# Nanobody variants against bacterial quercetin 2,3-dioxygenase

Target, quercetin 2,3-dioxygenase: MILYRPSNSRGGANHGWLNTKHTFSFADYHDESWMDFRSLRVLNEDWIGCGEGFPMHPHRDMEIITHVLSGKIGHRDSMGFESTLQAGDFQRMSAGTGVRHSEFNPDPKVATHIVQIWLKPDRTGHKPRYDELHSAKDSDDILACSPDGRDGSLAIHQDVTLRKLRISKGLIKSVSISPQRHAWIQVLSGEGKIDDQAIVAGDGAGISQVANFSLSTQSALEVLLFDLA

Starting nanobody (both chains numbered sequentially): EVQLVESGGGLVQTGDSLRLSCAASGSIYGFGSMAWFRQAPGKQRELVARVTFVGITKYADFAKVRFTISRDTAKQTVYLQMSSLRPEDTAVYYCAVRHFFDRYWGQGTQVTVSS

All structures and binding outcomes here came from computation, and none from experiment.

## CDR1 and the CDR3 aromatics

The first variant combined Y29I and G32L in CDR1 with F101L in CDR3. In the starting design, the initial baseline, Y29 lay against the target's M56, P58 and R100, G32 grazed target P55, and F101 rested on target H15, W17 and L18. The variant came out behind in the prediction. I29 reached only M56, L101 only H15, and L32 found no lasting partner. Binder R98 gained a salt bridge to target E52, but binder F100 lost its backbone hydrogen bond to W17. The shorter, branched side chains probably covered less of the surface than the rings had.

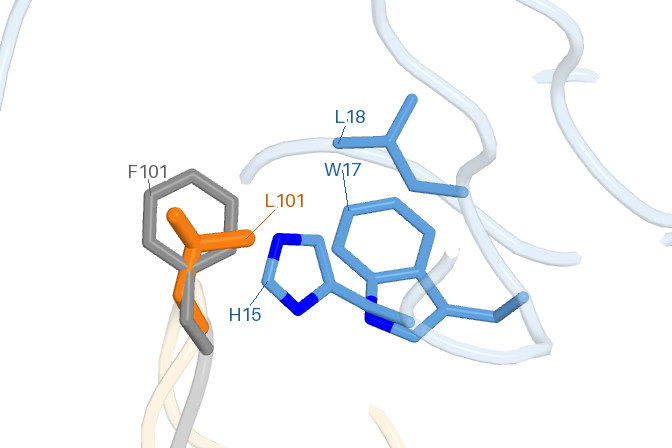
F101L beside target H15, W17 and L18, with the old side chain in gray, the new one in orange and target residues in blue. The close-ups each come from a single predicted structure, whose polar contacts are dashed; the description keeps to bonds found in a majority of the models.

The next mutations were G32S, R50Y and F100L. Binder G32 and R50 had only brushed target P55 and E52, respectively, while F100 packed against target F54 and H57 and hydrogen-bonded to W17 through its backbone. This set came out far behind in the prediction, with no reliable placement on the target. Losing the F100 ring was a plausible cause, though the other mutations could have contributed.

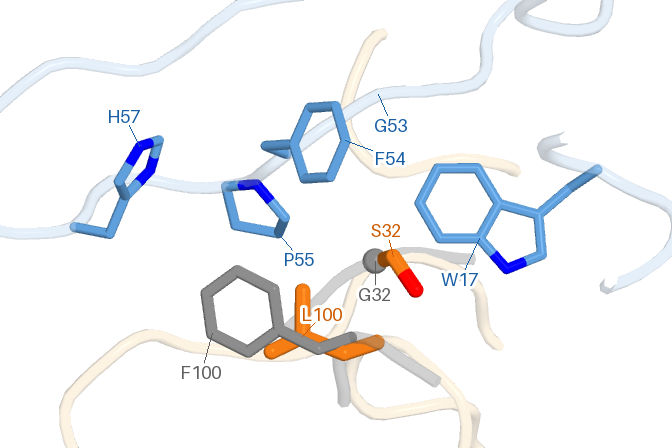
F100L and G32S with target W17, G53, F54, P55 and H57.

## CDR2 and the target strand around G51

S33I in CDR1 was paired with I56R in CDR2. S33 had made marginal contact with target E52, and I56 had leaned on target G51 and P108. The prediction put this variant far behind, and its binding position was uncertain. A long, charged arginine may have been a poor match for a glycine and proline surface, or isoleucine may have crowded position 33.

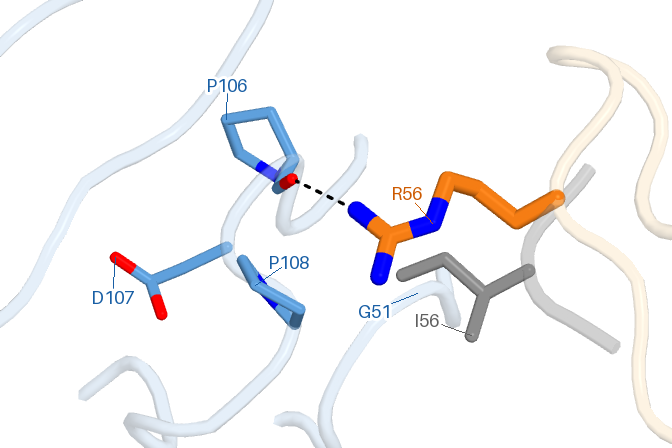
I56R near target G51, P106, D107 and P108.

Another variant carried V54T and F101Q. Binder V54 had formed a backbone-to-backbone hydrogen bond with target G51 and packed against G51 and F104, while F101 covered target H15, W17 and L18. The pair fell far behind in the prediction. No dependable complex emerged. Both mutations put polar groups into largely nonpolar contacts, which may have cost hydration without providing hydrogen bonds in return.

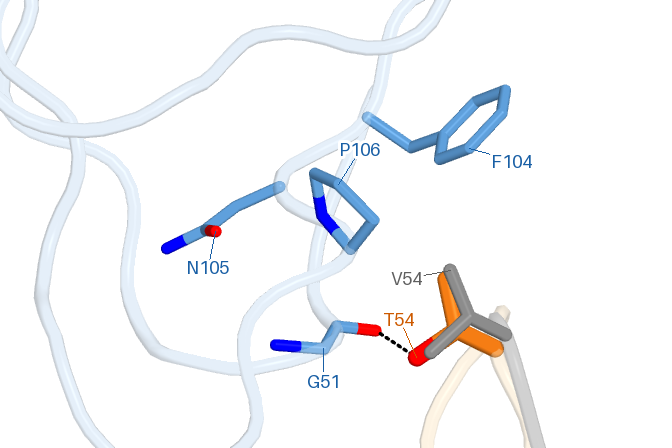
V54T with target G51, F104, N105 and P106.

T52Q was tried together with F101H. Binder T52 had sat against target G51 and E52, hydrogen-bonding to the G51 backbone, and F101 had touched the target's H15, W17 and L18. In the prediction the variant came out about level, and the baseline stayed. Q52 kept the packing but now hydrogen-bonded to target E52 and the backbone of C50. H101 retained only H15. Binder F53 added contacts with target G53 and F54, and binder R98 formed the salt bridge to E52. These gains may have offset the reduced packing at 101, or that packing may have mattered little.

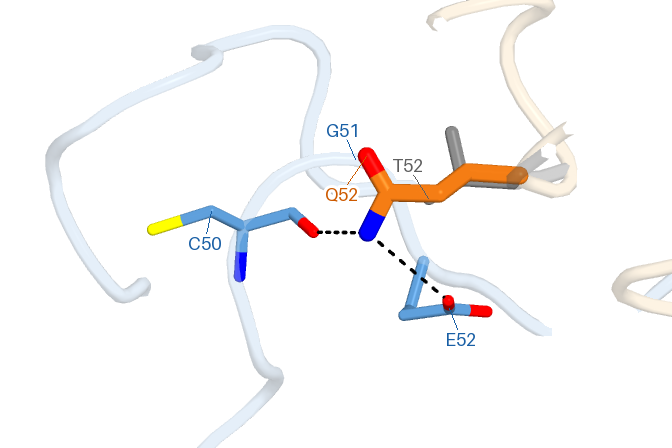
T52Q alongside target C50, G51 and E52.

I56D and R98K followed, replacing the CDR2 isoleucine on target G51 and P108 and the CDR3 arginine on target W17. They came out far behind the baseline in the prediction, without a trustworthy docked arrangement. Aspartate offered little nonpolar surface to the proline, and lysine kept arginine's charge but lacked its flat guanidinium group, which suits a tryptophan ring. Either could have been responsible.

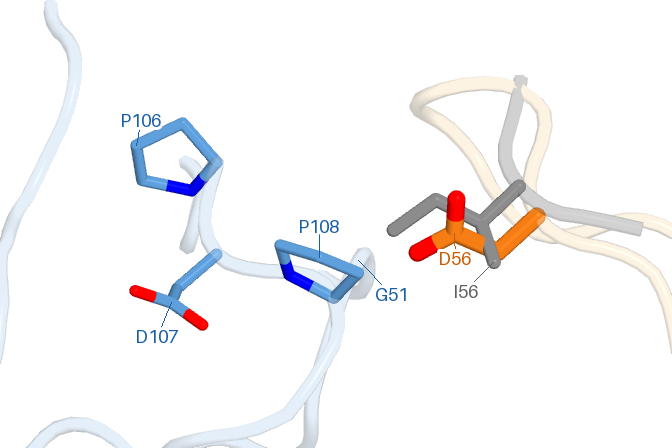
I56D near target G51, P106, D107 and P108.

S33D and F53D introduced two acidic side chains. Binder S33 had lightly touched target E52. Binder F53, in CDR2, had shared a backbone hydrogen bond with target G51 and packed against E52, P55, S102 and F104. The prediction left this variant far behind and could not place it with confidence. Both positions neighbored the target's acidic E52, so charge repulsion was a reasonable explanation.

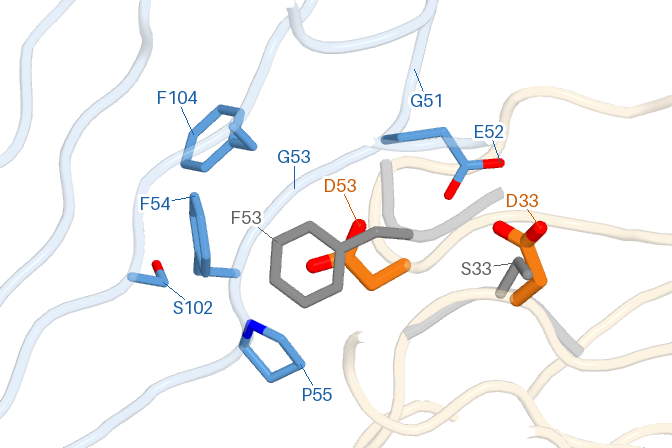
F53D and S33D, laid onto the baseline's pose, with target G51, E52, G53, F54, P55, S102 and F104.

Binder F53 was changed again in F31W, F53N and F100V. F31 had skimmed target P55, F53 had spanned target E52, P55, S102 and F104, and F100 had met target W17, F54 and H57. The three together came out behind in the prediction, and the modelled pose was unreliable. Short side chains at 53 and 100 may have failed to reach the surfaces the rings had covered, but the bulkier tryptophan could also have interfered.

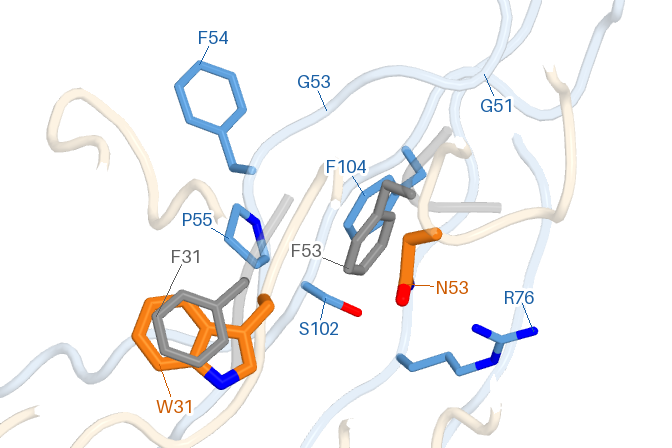
F53N and F31W with target G51, G53, F54, P55, R76, S102 and F104.

G30I and V54L enlarged a CDR1 residue that had just reached target P55 and a CDR2 residue that had packed on target G51 and F104. This variant finished behind in the prediction. I30 settled against P55, and L54 kept valine's interactions while extending to target P106. However, binder Y29 lost its contacts with target M56, P58 and R100. Replacing the flexible glycine next door may have reshaped CDR1, costing more than the new packing returned.

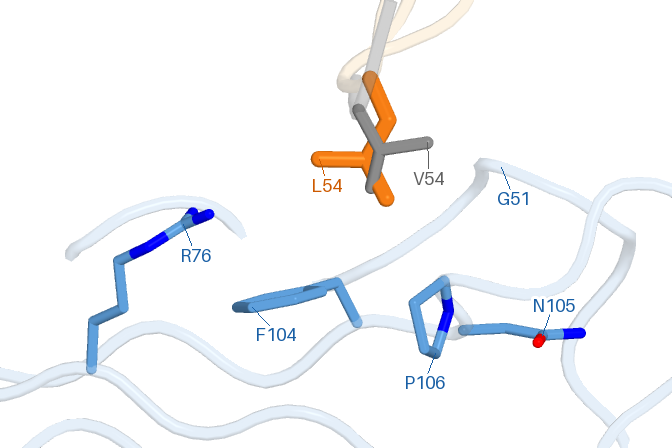
V54L with target G51, R76, F104, N105 and P106.

## The M56 and H15 patches and the strand contacts

Y29M and F101Y altered the binder residues facing the target's M56, P58 and R100 and its H15, W17 and L18, respectively. The pair came out ahead in the prediction and became the baseline, so both mutations were carried forward. M29 held the same partners as the tyrosine, while Y101 kept H15 and L18 but no longer packed on W17. The contacts did not explain the gain. Flexible methionine may have fitted its patch more comfortably, but neither mutation was tested alone.

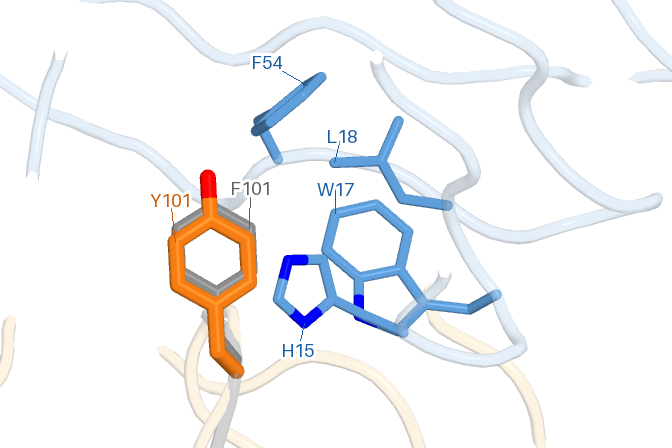
F101Y with target H15, W17, L18 and F54.

On this baseline came M29F and V54A. M29 had lain across target M56, P58 and R100, and V54 against target G51 and F104. The prediction placed the variant behind. F29 retained methionine's partners, and A54 kept its packing and backbone bond with G51 but lost F104. Binder F53 exchanged target E52 for S102, and binder F100 came away from target F54 and P55. A rigid ring at 29 or the smaller residue at 54 may have shifted how the loops sat.

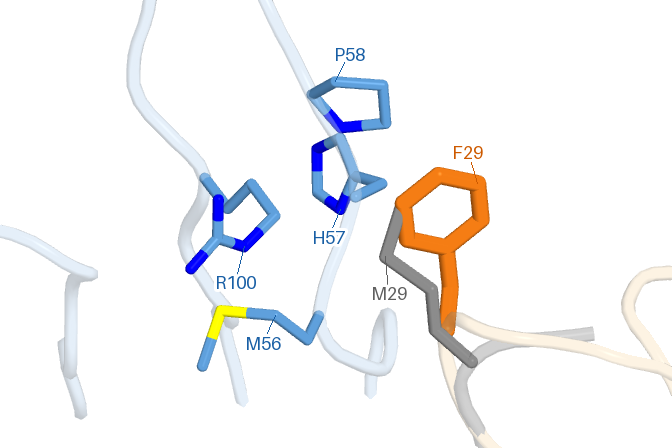
M29F against target M56, H57, P58 and R100.

G32F, S33R and F53D were then combined. Binder G32 and S33 had been at the fringe of target P55 and E52, and F53 had bonded to the target's G51 backbone while packing on E52, P55 and F104. The result came out far behind in the prediction, with no settled binding mode. Aspartate near E52 was again suspect, as was the added bulk at two small CDR1 positions.

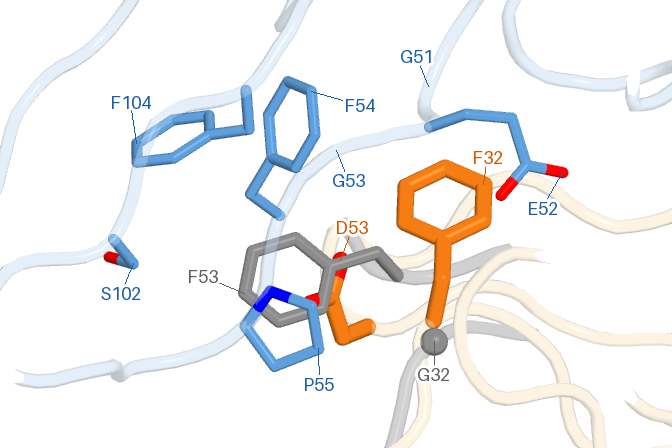
F53D and G32F, laid onto the baseline's pose, with target G51, E52, G53, F54, P55, S102 and F104.

M29F and V54A returned with Y101F. In the baseline, M29 touched target M56, P58 and R100, V54 touched target G51 and F104, and Y101 touched target H15 and L18. This combination also came out behind in the prediction. F101 regained W17, but F29 missed P58 and A54 missed F104. Binder F53 again traded target E52 for S102, and binder F100 lost both target F54 and its hydrogen bond to W17. Restoring phenylalanine at 101 thus did not rescue the other two mutations, perhaps because neighboring F100 remained poorly seated.

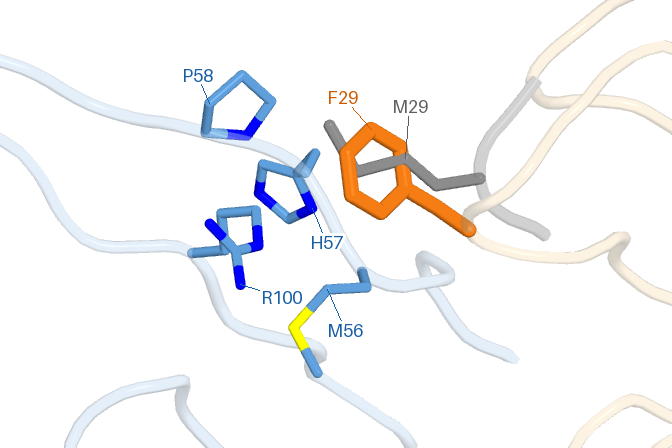
M29F, from the variant also carrying V54A and Y101F, with target M56, H57, P58 and R100.

F53Q and V54A in CDR2 were joined by H99N in CDR3. Binder F53 had packed on target E52, P55 and F104, and V54 on G51 and F104, both with backbone bonds to G51. H99 had no consistent target contact. This variant came out ahead in the prediction, and all three mutations were kept. Both backbone bonds survived. Q53 packed on target G53 and F104 and hydrogen-bonded to the backbone of target F54, while A54 packed only on G51 and N99 grazed P55. Binder R98 gained the E52 salt bridge and a hydrogen bond to the target's G53 backbone. M29 added target H57, and Y101 lost L18.

Glutamine, uncharged and longer than asparagine or aspartate, probably suited the strand's exposed backbone, although no mutation could be credited alone. The presence of V54A here suggested that M29F, or its pairing with alanine, lay behind the earlier setbacks with those two mutations.

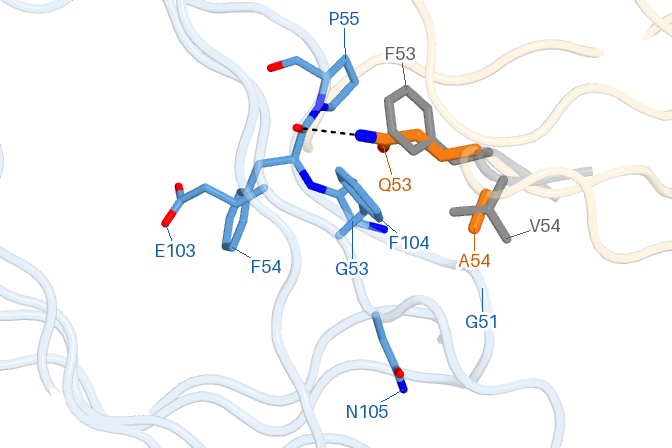
F53Q and V54A with target G51, G53, F54, P55, E103, F104 and N105.

## The whole interface

The best design carried Y29M, F53Q, V54A, H99N and F101Y. It came out far ahead of the starting nanobody in the prediction, with a moderately confident modelled interface.

Final nanobody: EVQLVESGGGLVQTGDSLRLSCAASGSIMGFGSMAWFRQAPGKQRELVARVTQAGITKYADFAKVRFTISRDTAKQTVYLQMSSLRPEDTAVYYCAVRNFYDRYWGQGTQVTVSS

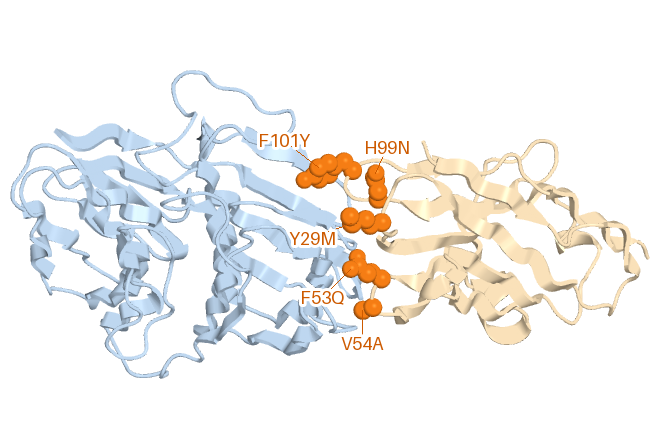
The final complex, with the target in pale blue, the binder in pale orange and side chains that differ from the start as orange spheres.

The predictions favored a binder whose CDR2 backbone, at 53 and 54, paired with target G51, supported by T52 and a nonpolar I56 against target P108. A neutral glutamine at 53 suited the target strand, and a small side chain sufficed beside it at 54. In CDR3, the favored design had R98 linking target W17, E52 and G53, an F100 ring on target F54, P55 and H57, and tyrosine at 101 against H15. Flexible, nonpolar methionine at 29 covered the target's M56 to P58 stretch and R100.

Every mutation was tested in combination, so the cautions were tentative. The predictions disfavored variants with acids facing target E52, a charge at binder 56, smaller aliphatic residues in place of F100, or added bulk at CDR1 positions 30 to 33.